Target, a bacterial acylphosphatase: MSSPKSHTSLLLRISGRVQGVGFRYTMRTIANQTGITGWVRNLPDGAVEALIQGDDAALAAMKAWCREGPAFARVDQVQETLRTGEAAHESFAIRG

Starting binder, a nanobody (VHH): EVQLVESGGGLVQAGGSLRLSCVASGILSLSFAMAWYRQPPGNERDWVATILRSRTEYADSVKGRFTVSRDNAKNTLYLQMNSLEPEDTATYYCWDVLKKIWGQGTLVTVSS

Here is the predicted structure of the unmutated complex.
């Protein structure tokens, strides 16, 4: 049986005390486990930004995790924006 | 071969409730991320809900009516479906997000 067919790109902006707590590295671990590709980076204003691509179940799993983040994170908000026309990424990368 | 087996489907009148179960056979354990999908007659499979450990996400069409849960001791995933509508008629499948395995499906028919 094949995997679910739907592929969507979401841009997440995660605000709160989310840098310096292992957010990006734990996100990559979960992305690799669930089959999500894309990237994650720290923003200058203290937020974390991520592009996540995958099927609906995998994206929902990542969003569920992001609302709490790793230990010692305080997640105040997760904003998501649908991205159309986004090129497919082959892996999940940490970008600065 | 590892299999996921759904059960609990059947015929129910609109407004009714059903509880679906999904259990892994053999030595398989359910992954920490599991999902429910459904396939209405003549349509593609649509995502219904995902559970990551204890955190859940739902499709808008089922929020407030469906609840996904798991019992790790019984290696079982559940979908409690309340306030069922005819539009909920579908074959329901569990999906192991990590292992990429579908269950066999269980048919739910909601009559008006």
């Amino acid at each position: 049986m094949s995997s679910p067919k739907s592929h969507t790109s979401l841009l997440l902006r995660i605000s709160g005390r989310v840098q310096g707590v292992g957010f990006r590295y734990t996100m990559r671990t979960i992305a690799n486990q669930t089959g999500i590709t894309g990237w994650v980076r720290n923003l200058p204003d203290g937020a974390v930004e991520a592009l996540i691509q995958g099927d609906d179940a995998a994206l929902a799993a990542m969003k569920a995790w992001c609302r709490e983040g790793p230990a010692f994170a305080r997640v105040d908000q997760v904003q998501e924006t649908l991205r159309t026309g986004e090129a497919a990424h082959e892996s999940f990368a940490i970008r600065g | 071969e590892v299999q996921l087996v759904e059960s609990g489907g059947g015929l129910v009148q609109a407004g009714g409730s059903l509880r679906l179960s999904c259990v892994a056979s053999g030595i398989l354990s359910l992954s920490f991320a599991m999902a429910w999908y459904r396939q209405p007659p003549g349509n593609e499979r649509d995502w219904v809900a995902t559970i990551l450990r204890s955190r859940t996400e739902y499709a808008d069409s089922v929020k407030g009516r469906f609840t996904v849960s798991r019992d790790n001791a019984k290696n079982t995933l559940y979908l409690q479906m309340n306030s069922l509508e005819p539009e909920d008629t579908a074959t329901y499948y569990c999906w192991d997000v990590l292992k990429k395995i579908w269950g066999q499906g269980t048919l739910v028919t909601v009559s008006s």

The site lay mainly on two target helices, one carrying Ile30, Gln33 and Thr34, the other an alanine-rich stretch from Asp56 to Glu68, with the N-terminal loop alongside. The binder's CDR2 lay along the alanine-rich helix, supported by framework residues Tyr37 and Trp47, while its Trp95 and Trp102 met the loop around target Pro4. Numbering is sequential along each chain and follows no antibody scheme. All structures, and every change's effect on binding, were computed rather than measured.

Round 1 made the change Leu52Phe in CDR2, where the leucine had rested against target Ala61 and Trp65. Bearing this substitution, the binder was predicted to bind more strongly, and it became the working design. Phe52 kept both contacts and also reached target Ile30, so the larger ring probably filled more of the hydrophobic space between the helices.

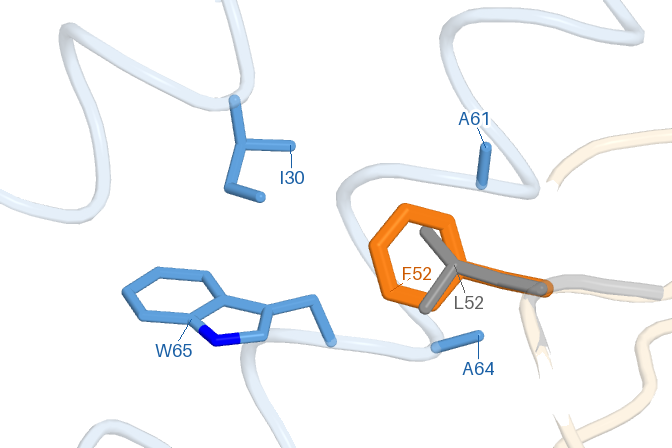
Leu52Phe with target Ile30, Ala61, Ala64 and Trp65, showing the old side chain in gray, the new one in orange and target residues in blue. Here and below, any dashes link polar atoms that lie close in one sampled model; a bond that most other predictions lack is treated as absent in the text.

Round 2 combined Phe32Gln, Phe52Met, Glu57Val and Lys100Asn. On the target, Phe32 had touched Gln33, Phe52 had covered the Ile30 patch, Glu57 had formed a salt bridge with Arg67, and Lys100 had hydrogen-bonded to the Thr34 backbone. The set likely made a much looser binder than the working design. The pose shifted: Gln32 hydrogen-bonded to target Trp65 and Glu68, and Asn100 to target Gln33, while Met52 left target Ile30 and Val57 only grazed the helix. The new bonds apparently did not repay the lost packing and salt bridge.

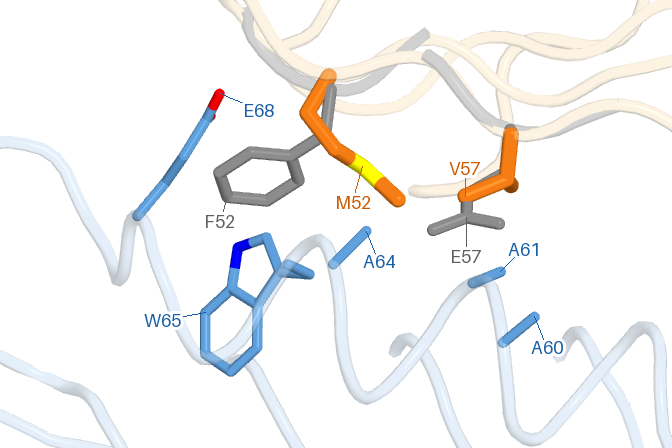
Phe52Met and Glu57Val near target Ala60, Ala64 and Trp65, with the old binder laid onto the new pose.

Round 3 tried Ala35Leu, Phe52Tyr, Arg55Tyr and Thr56Gly. Besides the Phe52 packing, this involved Ala35's light touch on target Ala57, Arg55's salt bridge to target Glu68, and a hydrogen bond from Thr56's backbone to target Arg67. So changed, the binder was expected to bind far less readily. No reliable pose emerged, though leucine may have been too bulky for the space at position 35.

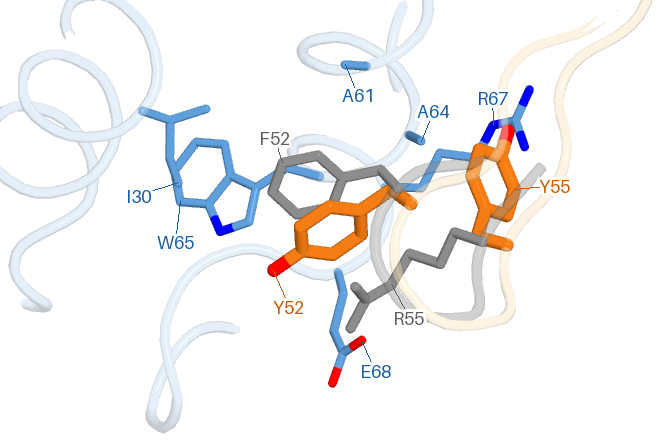
Phe52Tyr and Arg55Tyr overlaid on the earlier pose, near target Ile30, Trp65 and Glu68.

Round 4 brought Phe32Tyr, Ala33Leu, Glu57Gln and Val97Ile. On the target, Phe32 had met Gln33, Ala33 had brushed Ala61, Glu57 had paired with Arg67, and Val97 had sat against Thr34 and Ala58. Together the changes were predicted to be highly detrimental to binding. The binder could not be placed with confidence; crowding at position 33 and the lost charge at 57 were both plausible causes.

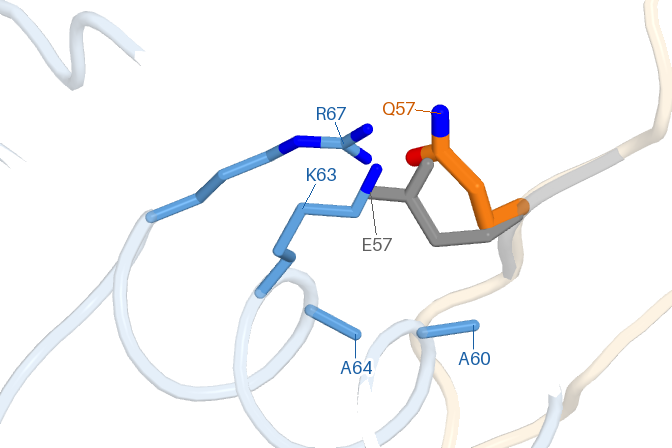
Glu57Gln overlaid on the earlier pose, near target Ala60, Lys63, Ala64 and Arg67.

Round 5 introduced Thr50Lys, Arg55His, Thr56Ile and Leu98Ser. Thr50 had hydrogen-bonded to the backbone of target Ala57 and lain against Ala60 and Ala61 on that helix. The others had met target Glu68, Arg67 and Gln33, respectively. Once these changes were made, the binder was expected to grip far more loosely. Its pose was uncertain, but a long, charged lysine seemed ill suited to a snug spot among alanines.

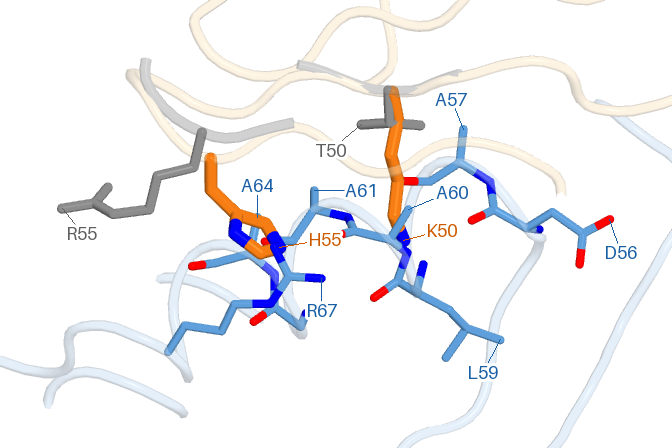
Arg55His and Thr50Lys overlaid on the earlier pose, near target Ala57, Ala60, Ala64 and Arg67.

Round 6 tested Phe32Asp, Ala35Val, Phe52Ile and Lys100His, replacing residues that had touched the target at Gln33, Ala57, the Ile30 patch and Thr34, in that order. With these substitutions, the binder was predicted to bind much less strongly. No dependable complex was obtained. Valine and isoleucine branch close to the backbone and may have fitted poorly against the helix.

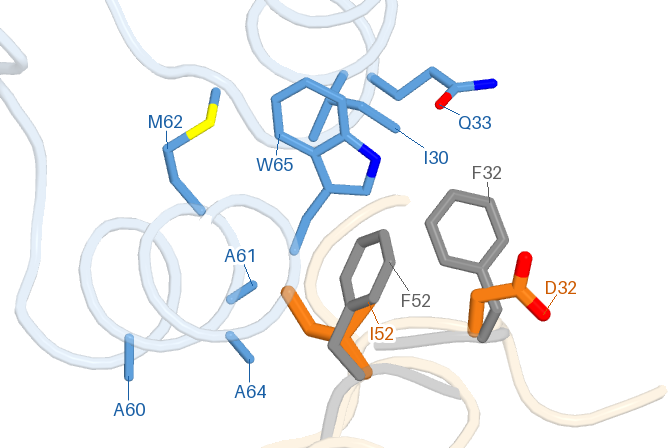
Phe52Ile and Phe32Asp overlaid on the earlier pose, near target Ile30, Gln33, Ala61 and Trp65.

Round 7 made Ala35Ser, Thr50Val, Arg55Asp and Val97Tyr. Ala35 and Thr50 had both met target Ala57, Arg55 had paired with target Glu68, and Val97 had contacted target Thr34 and Ala58. The modelled result was a far looser binder, with no settled pose. Possible reasons included the missing hydroxyl at 50, an acid facing target Glu68, and an oversized ring at 97.

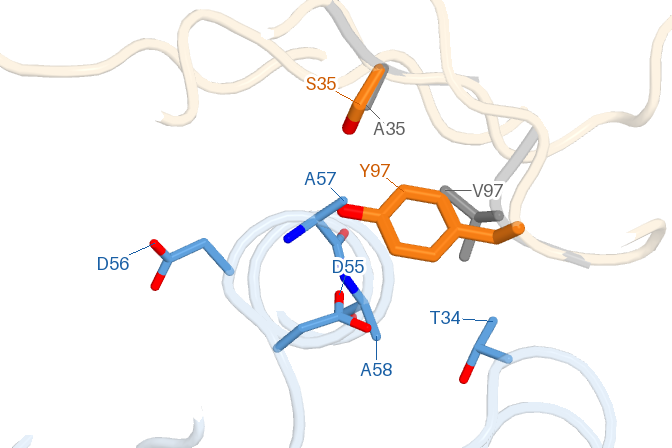
Val97Tyr and Ala35Ser overlaid on the earlier pose, near target Thr34, Ala57 and Ala58.

Round 8 combined Ala35Ser, Phe52Gly, Arg55Lys and Glu57Asp. The old residues had supplied a glancing contact with target Ala57, the packing between the helices, and the salt bridges to target Glu68 and Arg67. The binder was now predicted to bind much less readily. Its contacts could not be assigned, but glycine presumably left the hydrophobic patch uncovered, and the shorter aspartate may have struggled to reach target Arg67.

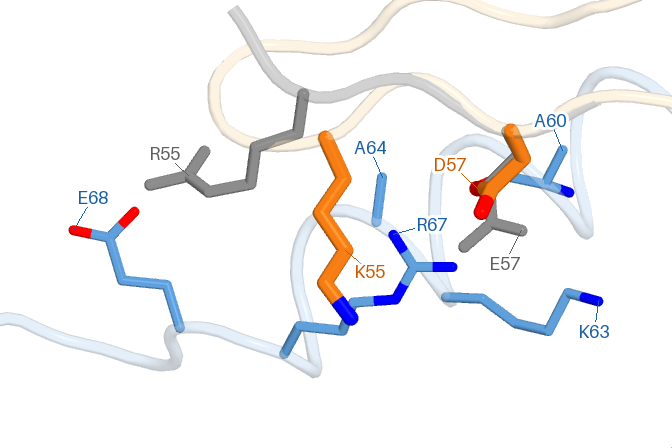
Glu57Asp and Arg55Lys overlaid on the earlier pose, near target Lys63, Arg67 and Glu68.

Round 9 tried Ala33Val, Phe52Met, Thr56Trp and Lys100Gln. Ala33 and Phe52 had both bordered target Ala61, while Thr56 and Lys100 had hydrogen-bonded to target Arg67 and Thr34. The combination was computed to be very detrimental to binding. It gave no trustworthy pose, and added bulk at 33 or 56 could not be separated from the loss of the ring at 52 or the charge at 100.

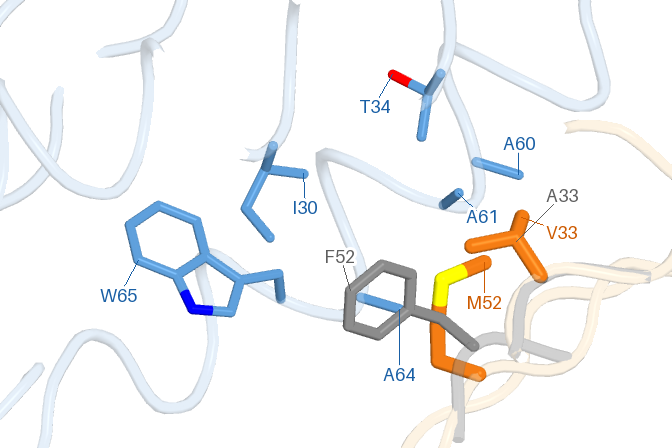
Phe52Met and Ala33Val overlaid on the earlier pose, near target Ile30, Thr34, Ala61 and Trp65.

Round 10 introduced Phe52Met, Arg53Lys, Arg55Lys and Val97Ile. Arg53 had no lasting contact; the others had engaged the target's Ile30 patch, its Glu68, and its Thr34 and Ala58. With these in place, the binder was expected to grip more loosely than the working design. Met52 kept the ring's partners, but Lys55 touched target Glu68 without a salt bridge, and Ile97 moved to target Ala57. Binder Tyr37 and Lys100 lost their hydrogen bonds and Phe32 its packing, suggesting that several conservative changes together had unsettled the fit.

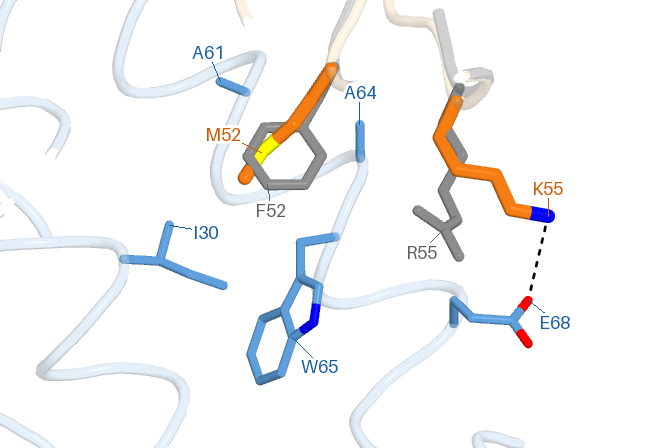
Phe52Met and Arg55Lys with target Ile30, Ala61, Ala64, Trp65 and Glu68.

Round 11 tested Phe32Tyr, Phe52His, Arg53Tyr and Leu98Asn. Phe32 and Leu98 had leaned on target Gln33, Phe52 had spanned the helices, and Arg53 had no steady partner. Bearing these substitutions, the binder was predicted to bind with about unchanged strength, and they were not kept. His52 lay against target Ile30 and Ala61 and hydrogen-bonded to the latter's backbone. Neither tyrosine held a contact, and Asn98 only skimmed target Gln33 and Thr34. Another flat ring could apparently serve at 52, and packing on target Gln33 seemed dispensable here.

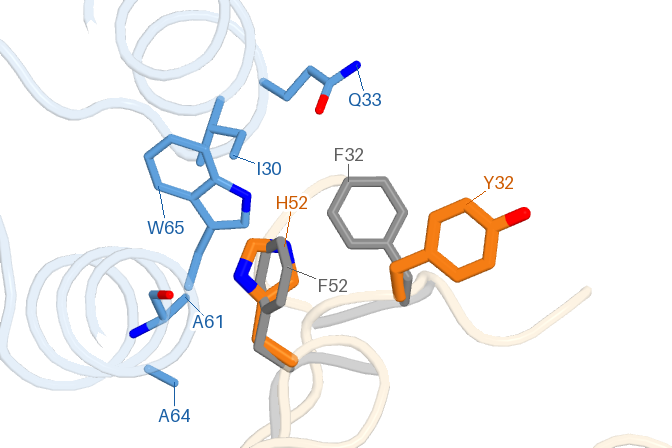
Phe52His and Phe32Tyr with target Ile30, Gln33, Ala61 and Trp65.

Round 12 made Arg53Gly, Thr56Ile, Glu57Gln and Lys100Gln. Arg53 had no regular contact, Thr56 and Glu57 had both engaged target Arg67, and Lys100 had bonded to the backbone of target Thr34. These changes likely made a far looser binder. No convincing pose was found. Neutralizing Glu57 or Lys100 may have cost a polar anchor, and glycine may have made CDR2 too flexible.

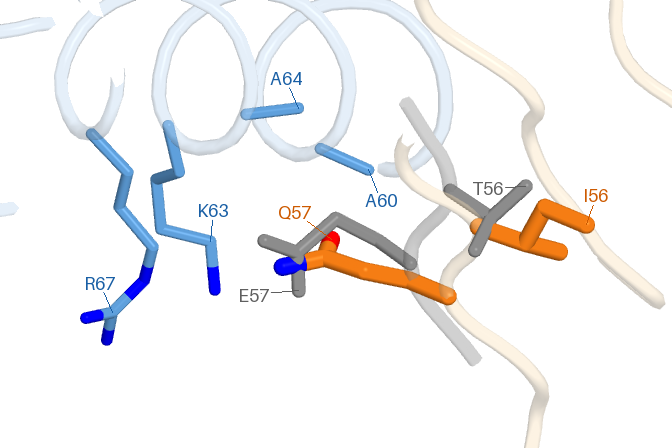
Glu57Gln and Thr56Ile with target Ala60, Lys63, Ala64 and Arg67.

Round 13 brought Phe32Leu, Thr56Arg, Val97Ser and Leu98Phe. Phe32 and Leu98 had contacted target Gln33, Thr56 target Arg67, and Val97 target Thr34 and Ala58. Carrying this set, the binder was predicted to bind far less readily. Its placement was unresolved, but serine probably gave up nonpolar packing, and Arg56 may have been repelled by target Arg67.

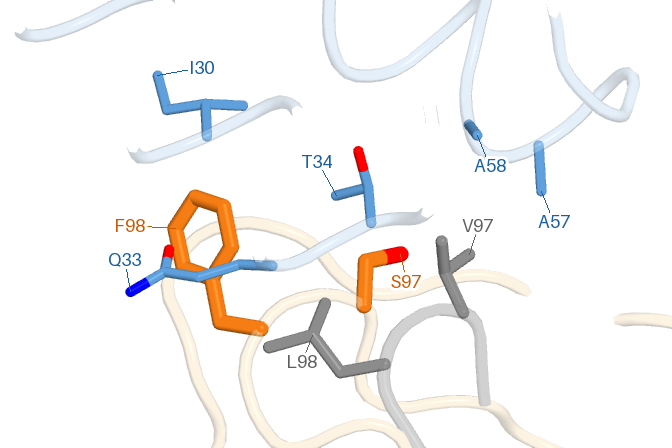
Val97Ser and Leu98Phe with target Gln33, Thr34, Ala57 and Ala58.

Round 14 combined Phe32His, Arg55Lys, Val97Met and Lys100Asp. Phe32 had touched target Gln33, Arg55 had paired with target Glu68, and Val97 and Lys100 had converged on target Thr34. The set was expected to be strongly detrimental to binding. There was no firm pose to explain why, although aspartate could not have replaced lysine as a hydrogen-bond donor to the target backbone.

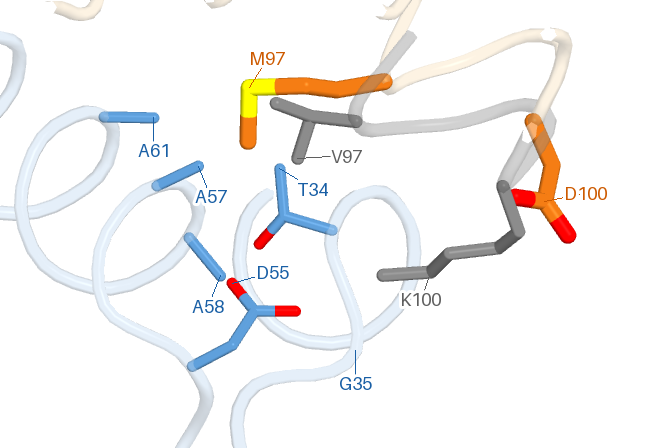
Val97Met and Lys100Asp with target Thr34, Gly35, Asp55 and Ala58.

Round 15 tried Arg55Asn, Val97Ile, Leu98Ile and Lys100Arg. On the target, Arg55 had met Ala64 and Glu68, Val97 had lain against Thr34 and Ala58, Leu98 had touched Gln33, and Lys100 had bonded to the Thr34 backbone. Once these changes were made, the binder was predicted to grip more tightly, and all four joined Phe52 in the working design. Asn55 traded the salt bridge for hydrogen bonds to target Glu68 and the backbone of target Ala64. Ile97 contacted target Thr34 and Ala57, while Ile98 and Arg100 kept their predecessors' partners. A short amide may have suited the close approach to the helix, though no single change could be credited.

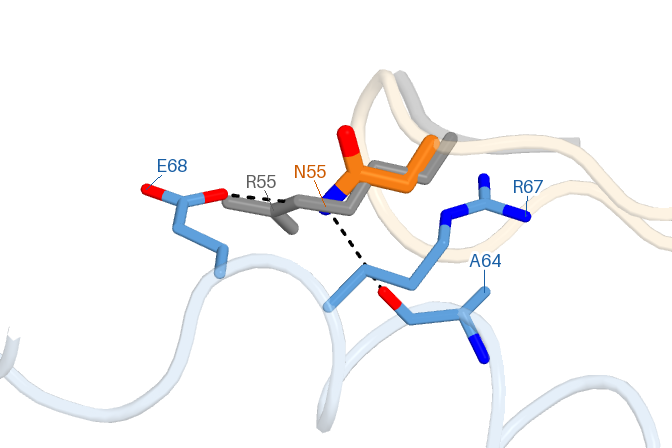
Arg55Asn with target Ala64, Arg67 and Glu68.

Round 16 introduced Phe32Pro, Thr50Ser, Arg53Asn and Thr56Val. Phe32 had rested on target Gln33, and Thr50 had engaged target Ala57, Ala60 and Ala61; by now neither Arg53 nor Thr56 had a steady contact. With these substitutions, the binder was predicted to bind more strongly, and it became the working design. Ser50 preserved the threonine's hydrogen bond and packing, Val56 grazed target Ala64, and Pro32 and Asn53 held no contacts. Phe52 gained target Ala64 and Ile97 gained target Ala58, while the hydrogen bonds from binder Tyr37 and Arg100 disappeared, as did Asn55's to target Glu68. The contacts did not clearly explain the gain, though the smaller serine or a proline-stiffened CDR1 may have allowed closer seating.

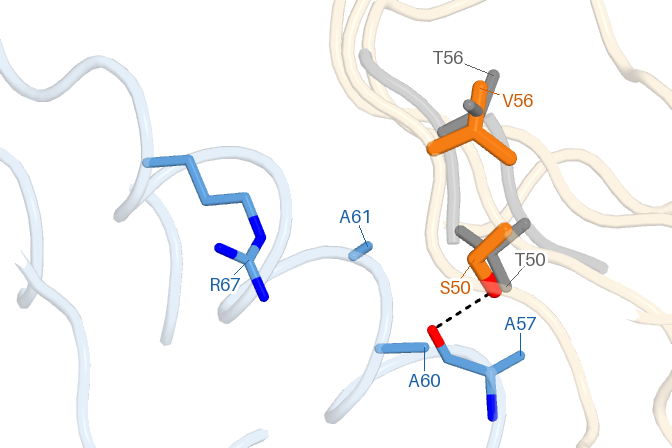
Thr50Ser and Thr56Val with target Ala57, Ala60, Ala61 and Arg67.

Round 17 tested Ala33Ser, Ala35Glu, Asn55Ser and Ile98Asp. On the target, Ala33 had brushed Thr34 and Ala61, Ala35 had grazed Ala57, Asn55 had bonded to the Ala64 backbone, and Ile98 had lain against Gln33. The changes likely made a much looser binder and were dropped. The complex could not be modelled reliably. Placing a charged glutamate against the alanine-rich surface was one plausible cost.

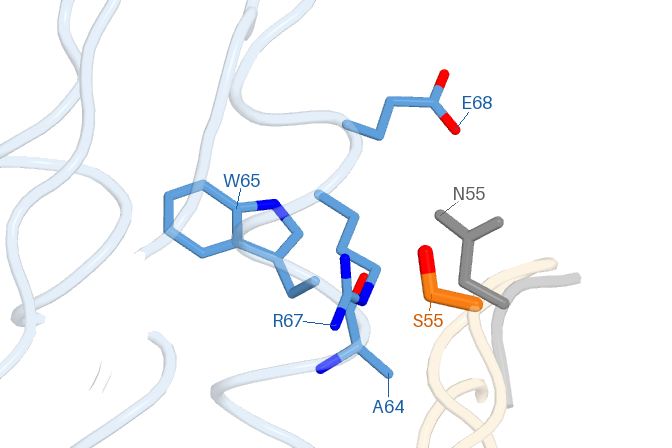
Asn55Ser overlaid on the earlier pose, near target Ala64, Trp65, Arg67 and Glu68.

The best design was that of round 16, predicted to bind far better than the start. It carried Phe32Pro, Thr50Ser, Leu52Phe, Arg53Asn, Arg55Asn, Thr56Val, Val97Ile, Leu98Ile and Lys100Arg.

Final sequence: EVQLVESGGGLVQAGGSLRLSCVASGILSLSPAMAWYRQPPGNERDWVASIFNSNVEYADSVKGRFTVSRDNAKNTLYLQMNSLEPEDTATYYCWDIIKRIWGQGTLVTVSS

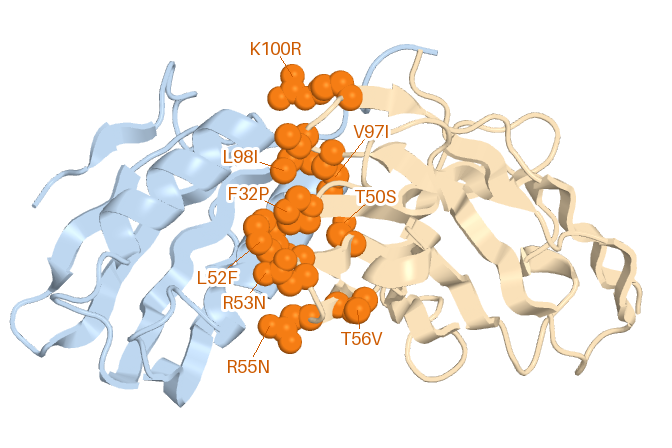
The final complex, with the target in pale blue, the binder in pale orange and side chains that differ from the start as orange spheres.

The predictions favored close, mostly nonpolar packing on the target's alanine-rich helix. That meant a ring at binder position 52 reaching target Ile30 (phenylalanine was the only change tested alone), a small hydroxyl residue at 50, and branched aliphatic residues at 97 and 98. Among polar residues, the favored design had asparagine at 55 bonding to the helix backbone, glutamate at 57 pairing with target Arg67, and a positive charge at 100. Binder Tyr37, Trp47, Trp95 and Trp102 carried the rest of the interface and were never varied, while positions 32 and 53 tolerated quite different side chains.

The predictions disfavored every variant that enlarged binder Ala33 or Ala35, replaced Glu57, or removed the hydroxyl at 50 or the positive charge at 100. Those changes always came with others, so the case for avoiding them rested on a recurring pattern and not on isolated tests.